Designing a nanobody against a DUF4440 domain-containing protein

The target, from unclassified Nitrososphaerota: MPAEGAGVMDAVRAYLEAGKSRDFAALRSMHSADPAFSSFSDVPPYGMHDAETTSVLEEMRLAAISDYGYRVSDERVMVRGEMAVAAFTLEQSGMLVDNKTFSGESVTTVSRATFVLVREGTWKVAHMHVSRVPG

The starting nanobody: QVKLEESGGGLVQAGRSLRLSCAASEHTFSNSFMGWFRQAPGKERESVAVISWTGNYTSYADSVKGRFTISRDNAKKTLYLQMNSLKPEDTAVYYCAAFRFYRRPDGSWGQGTQVTVSS

Predicted structure:
Amino acid sequence: MPAEGAGVMDAVRAYLEAGKSRDFAALRSMHSADPAFSSFSDVPPYGMHDAETTSVLEEMRLAAISDYGYRVSDERVMVRGEMAVAAFTLEQSGMLVDNKTFSGESVTTVSRATFVLVREGTWKVAHMHVSRVPG
Amino acid sequence: QVKLEESGGGLVQAGRSLRLSCAASEHTFSNSFMGWFRQAPGKERESVAVISWTGNYTSYADSVKGRFTISRDNAKKTLYLQMNSLKPEDTAVYYCAAFRFYRRPDGSWGQGTQVTVSS
């Protein structure tokens, strides 16, 4: 992978790692400042979301799962000037804890993910599309 | 199997108010968030308002901001939508929905309640 593409995937992994660490300030700082930011989430509601809604949904879903982990595979990166597209398989795992029963359920999901990034000093996420693999 | 049940719809004159309710008749009221959605004839279903499990986060469609208020009473397992200053363009079937992260099925929907706003 060319050096530019490695830097893009480093930004993608930094974004996912900020989520794993529940560093929500870092997550928000990694979003493009462009008001046209958008996302499609692999959790409901499934419509297109602006940056504020994306952040809130990420914070809620990450708070709902303990021991969150992720794996990125099958990555492909295209860089065109100050824009990049990163496509990858995203496996996410963790434990869902029911506060009423204090029981946990292990879960694993596999999704297809596309991040569009723009350079605003560093690589920032401008669009995310994450769709769960059917079945 | 009915998980969510809407009520409170009806025919109302423009400028007036309605309050919709959604009862969780066979489910715990513990989903990550709930929302109100609507579908007018010939249009796609759209989000109206969303509220988090704790009630600390709310989001509204631009077309209803300042006029509609979403709320929930977790003890009564009831979701509400207060709809003020109704307009004819608010005419739609309104659906209550509850969503779960990382579980299947990841969403439950009510059957809908008709709201018709006359000029």

The site spans a helical stretch of the target (T53 to A64), loop residues D42 to Y46, and strands carrying L96, V107, T109 and R132. The nanobody starts with F33 and Y57 against the helix and its CDR3 loop reaching across all these regions. Numbering runs sequentially along each chain, without an antibody scheme.

Every structure and binding effect described here is computed, not measured. Each variant is compared with the parent sequence, the best design up to that point.

1. What happens with F33W in CDR1 plus F101P and Y102R in CDR3? The variant ranks worse and is dropped. In the parent, F33 and F101 rest against the target's helix, while Y102 hydrogen-bonds to target R61 and lies among nonpolar side chains. The variant has no reliable pose, so contacts cannot identify the cause.

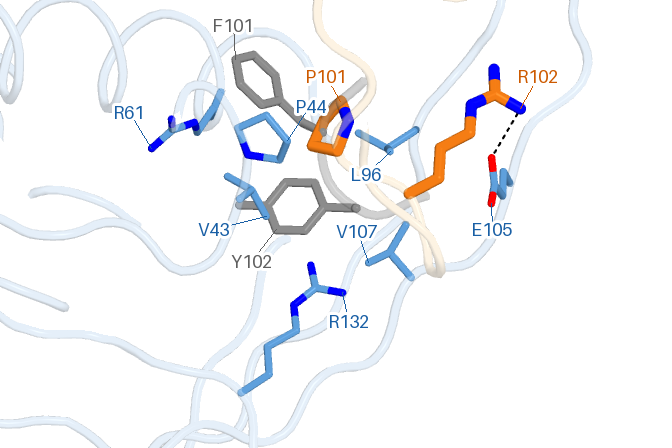
Y102R and F101P near target V43, R61, L96 and V107, with old side chains gray, new ones orange and target residues blue. In every panel, a dashed line is a polar contact in that particular model; the text goes by what most predictions agree on, which may be fewer bonds.

2. How does F101P fare alongside Y57I in CDR2? Together they are expected to enhance affinity greatly, and both are kept. The pose shifts: binder position 57 moves from target M60 to V56 and E59, and P101 lies against target R61 and A64. Binder S59 gains a hydrogen bond to target T53, and binder K65 a salt bridge to target E52. Smaller side chains may let the nanobody settle better on the helix, though neither mutation can be credited alone.

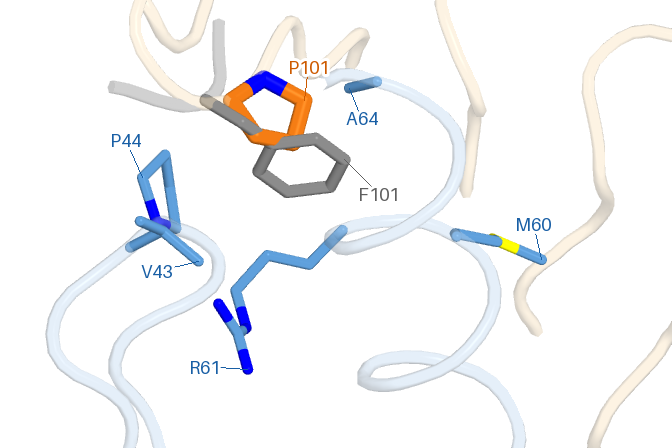
F101P with target V43, M60, R61 and A64.

3. What about W53F in CDR2 with R103M in CDR3? This pair ranks worse, so the parent stays. Binder W53 lies on target M60, whereas F53 only grazes target N99. M103 keeps the contact with target L96 but cannot make arginine's hydrogen bond to the backbone of target V97. Either loss could outweigh a new salt bridge from binder E26 to target K100.

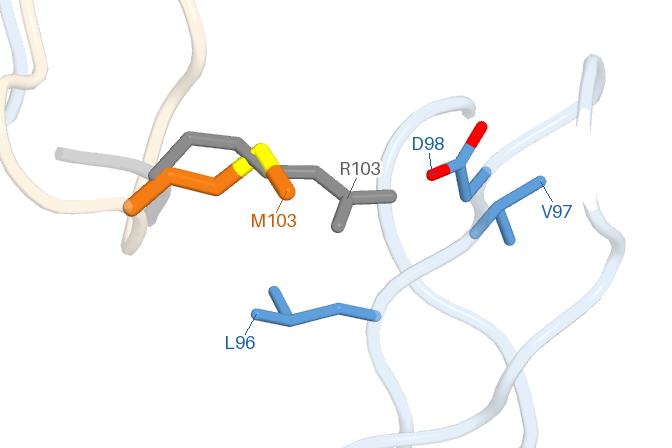
R103M beside target L96, V97 and D98.

4. What does Y102D do on its own? It is expected to reduce affinity sharply and is discarded. The tyrosine sits among target V43, I65, L96 and T109 and hydrogen-bonds to R61; with aspartate, no dependable pose emerges. A short, charged side chain probably cannot replace a ring in such nonpolar surroundings.

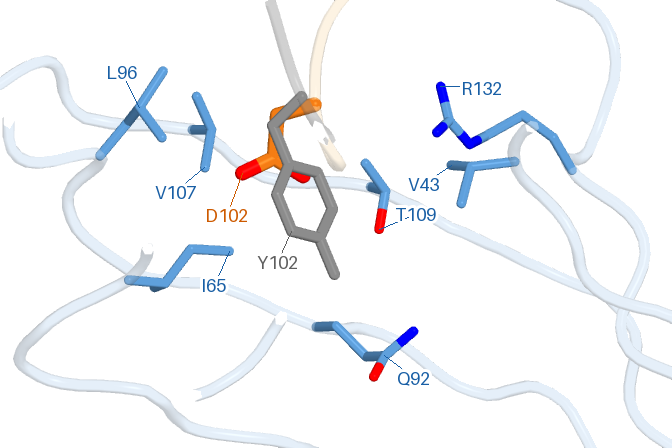
Y102D among target V43, I65, L96, V107 and T109.

5. And the longer acid, Y102E? It too ranks far worse, leaving the parent unchanged. Again the pose is uncertain. Glutamate could in principle pair with target R61, but that evidently does not make up for the tyrosine's packing.

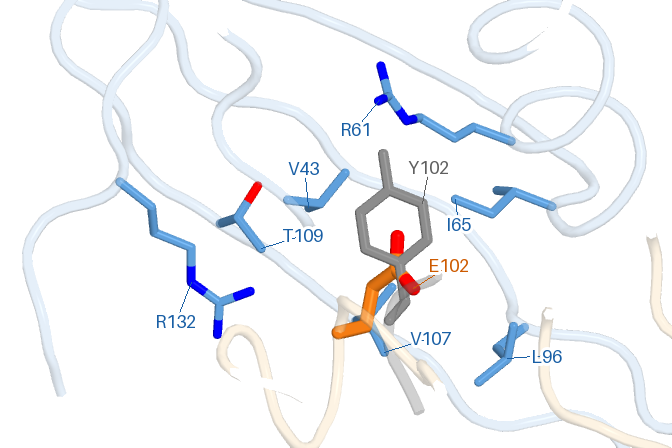
Y102E with target R61, I65, L96 and R132.

6. How do I57G and S59N affect CDR2? They are expected to reduce affinity and are not kept. Binder N59 retains the hydrogen bond to target T53 and adds one to E52. Glycine, however, gives up isoleucine's packing on target V56 and E59 and merely brushes M60. The lost nonpolar surface may matter more than the added bond.

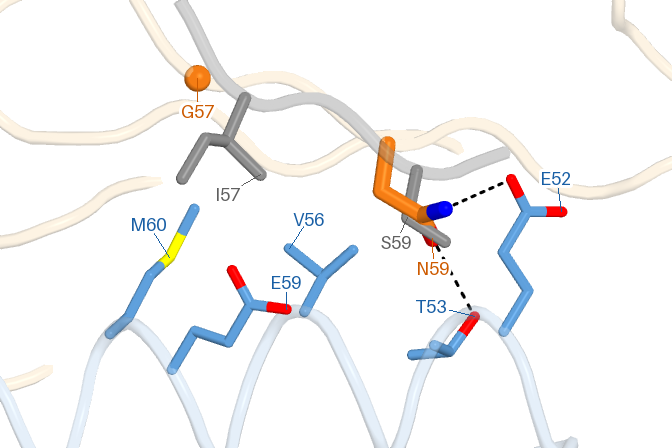
S59N and I57G along target E52, T53, V56, E59 and M60.

7. What follows from I57L and S59K, with D106G in CDR3? The variant ranks far worse and is set aside. Binder K59 forms a salt bridge with target E52, and L57 lies on target E59 and M60, but neither retains the contact with V56. Binder G106 trades packing on target P44 for a backbone hydrogen bond to Y46, and binder F33 leaves target L57. Polar gains again seem not to repay lost packing.

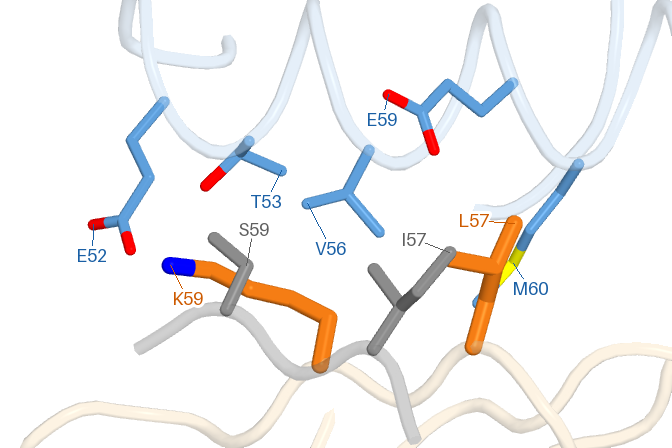
S59K and I57L beside target E52, V56, E59 and M60.

8. What comes of G107E, late in CDR3? It is expected to enhance affinity and joins the parent sequence. Glycine hardly reaches target P44, while glutamate lies against both P44 and Y46. The likely benefit is added surface against this loop, since glutamate's methylene groups can pack on rings while its charged tip stays near water.

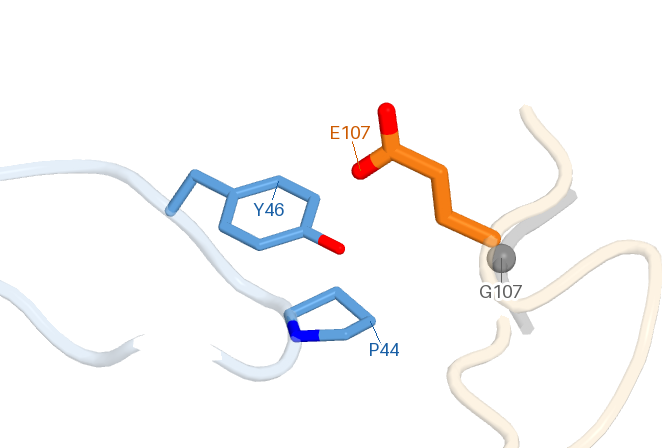
G107E next to target P44 and Y46.

9. How does CDR3 respond to F99L and R103Y? The result ranks far worse, and neither is retained. In the parent, F99 covers target P44 and P45, and R103 lies on target L96. No trustworthy pose remains. Aromatic rings stack well on proline, so losing F99 is a plausible cause, but R103Y could equally be responsible.

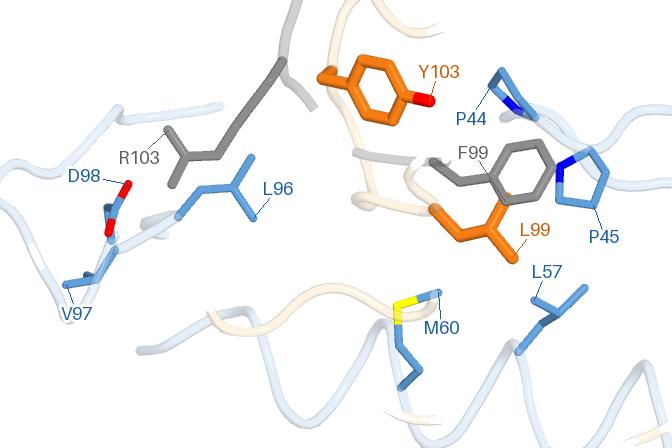
R103Y and F99L with target P44, P45, L96 and V97.

10. What about Y102L with R103K? A large reduction in affinity is expected, so the parent stands. Leucine still touches target I65, V107 and T109 but loses V43, L96 and the hydrogen bond to R61. Binder K103 leaves target L96 for a salt bridge with target E105, and binder F33 loses target P45 and L57. Nonpolar character alone may be insufficient at position 102, though the lysine confounds the comparison.

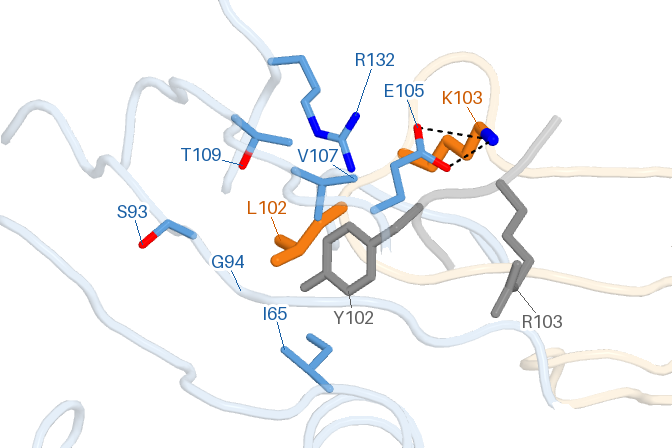
Y102L and R103K near target I65, E105, V107 and T109.

11. How does R103K do with W53T and F99W? This combination ranks better, and all of it carries forward. In a shifted pose, binder W99 stays on target P44 and hydrogen-bonds to its backbone, which phenylalanine cannot do. K103 exchanges target L96 for V107 and a salt bridge to E105. Binder T53 gives up tryptophan's contact with target A63 and finds no lasting partner, while F33 gains target R61 and A64. The new polar bonds may help, but no mutation is tested separately.

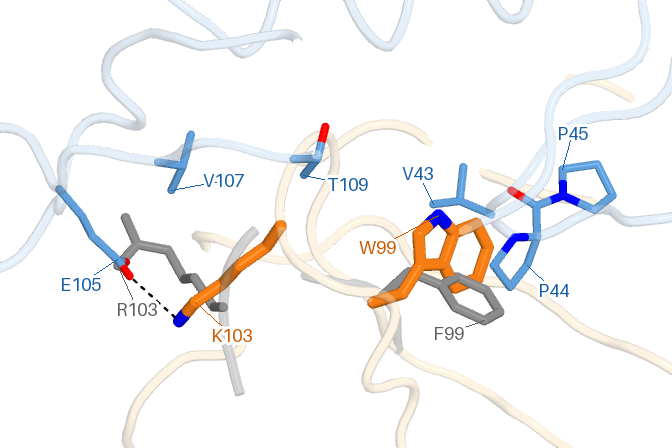
R103K and F99W with target P44, P45, E105 and V107, the old binder overlaid on the new pose.

12. What is the effect of Y102K? It ranks far worse and is rejected. The tyrosine now nestles against target R61, I65, Y68 and Q92, whereas lysine scarcely touches L96. The pose moves, and binder W99 loses its hydrogen bond to target P44. The ring appears to steady the wider interface.

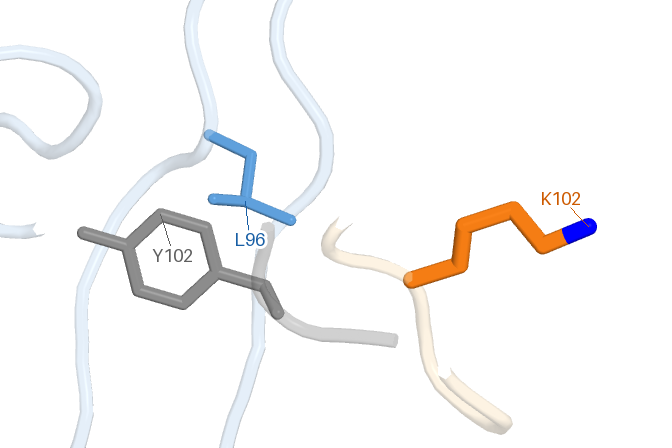
Y102K beside target L96, the old binder overlaid on the new pose.

13. What happens when F33A accompanies Y102L? Affinity is expected to fall steeply, and the parent is retained. Binder F33 covers target M60, R61 and A64, while alanine holds no stable contact. L102 keeps target I65, reaches V107 and makes a backbone hydrogen bond to R132, but loses R61, Y68 and Q92. Removing both rings probably leaves too little packing around R61.

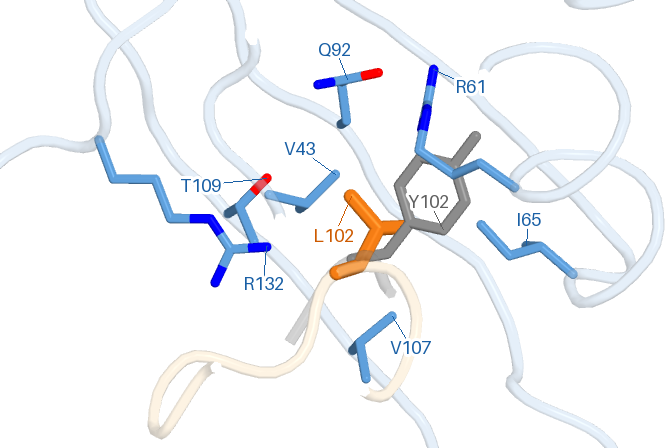
Y102L among target R61, I65, Q92, V107 and R132.

14. How do R104P and P105T change things in CDR3? They are expected to enhance affinity, and both enter the parent sequence. Binder R104 only skims target T109, R132 and G135, whereas P104 fits against target D42, V43, T109 and R132. Binder T105 has less contact with R132 than the proline it replaces, but Y102 gains a backbone hydrogen bond to target T109. The pair may seat the loop more closely while removing a positive charge near the target's arginine.

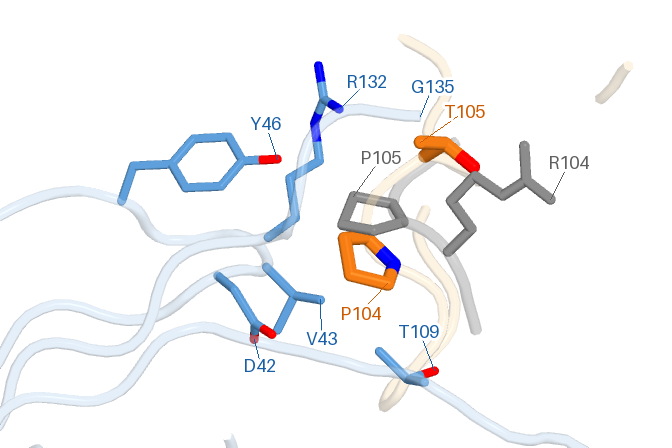
R104P and P105T with target D42, V43, T109 and R132.

15. What do I57F, W99Y and Y102F do together? They rank worse and are not adopted. Binder F102 preserves the tyrosine's contacts, and F57 extends from target M60 to E59 and A63, although binder S52 loses M60. Y99 stays on target P44 but lacks tryptophan's backbone hydrogen bond and its contact with V43. That loss is a plausible explanation, though it is not isolated.

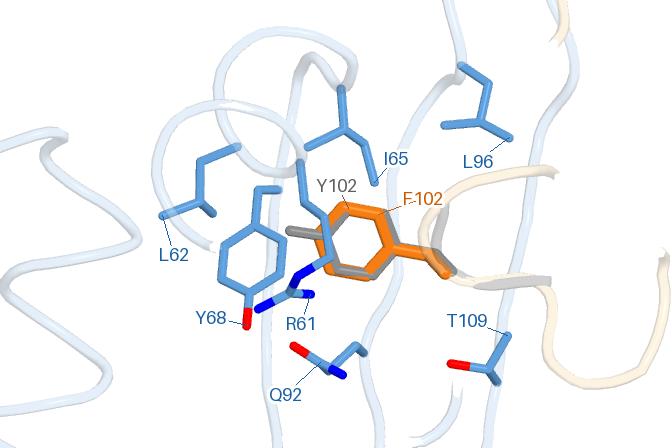
Y102F with target R61, I65, Y68 and Q92.

The best design overall, from variant 14, is: QVKLEESGGGLVQAGRSLRLSCAASEHTFSNSFMGWFRQAPGKERESVAVISTTGNITSYADSVKGRFTISRDNAKKTLYLQMNSLKPEDTAVYYCAAWRPYKPTDESWGQGTQVTVSS

It carries W53T, Y57I, F99W, F101P, R103K, R104P, P105T and G107E, ranks far better than the start, and has a confidently predicted interface.

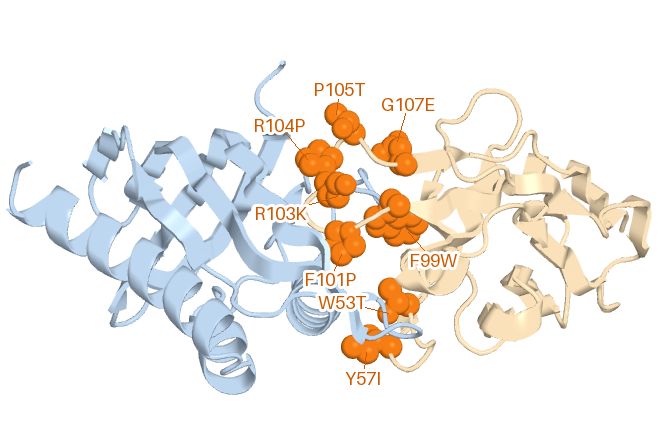
The final complex, with the target pale blue, the binder pale orange and side chains that differ from the start as orange spheres.

What does this target want from a binder? The predictions favor an aromatic ring at binder position 102, against target R61, I65, Y68 and Q92. Tyrosine is best supported, although phenylalanine makes the same contacts. On the target's helix they favor F33, a nonpolar I57 and a compact P101. The target's D42 to Y46 loop suits binder W99, with its backbone hydrogen bond, together with P104 and E107, while binder K103 supplies a positive partner for target E105. Apart from G107E, the retained mutations arrive in groups, so their individual worth is uncertain.

The predictions argue most clearly against charged side chains at position 102, and variants with leucine there also rank far worse. They further discourage stripping side chains from positions 33 and 57, or giving up packing on the helix in exchange for polar contacts at its edge.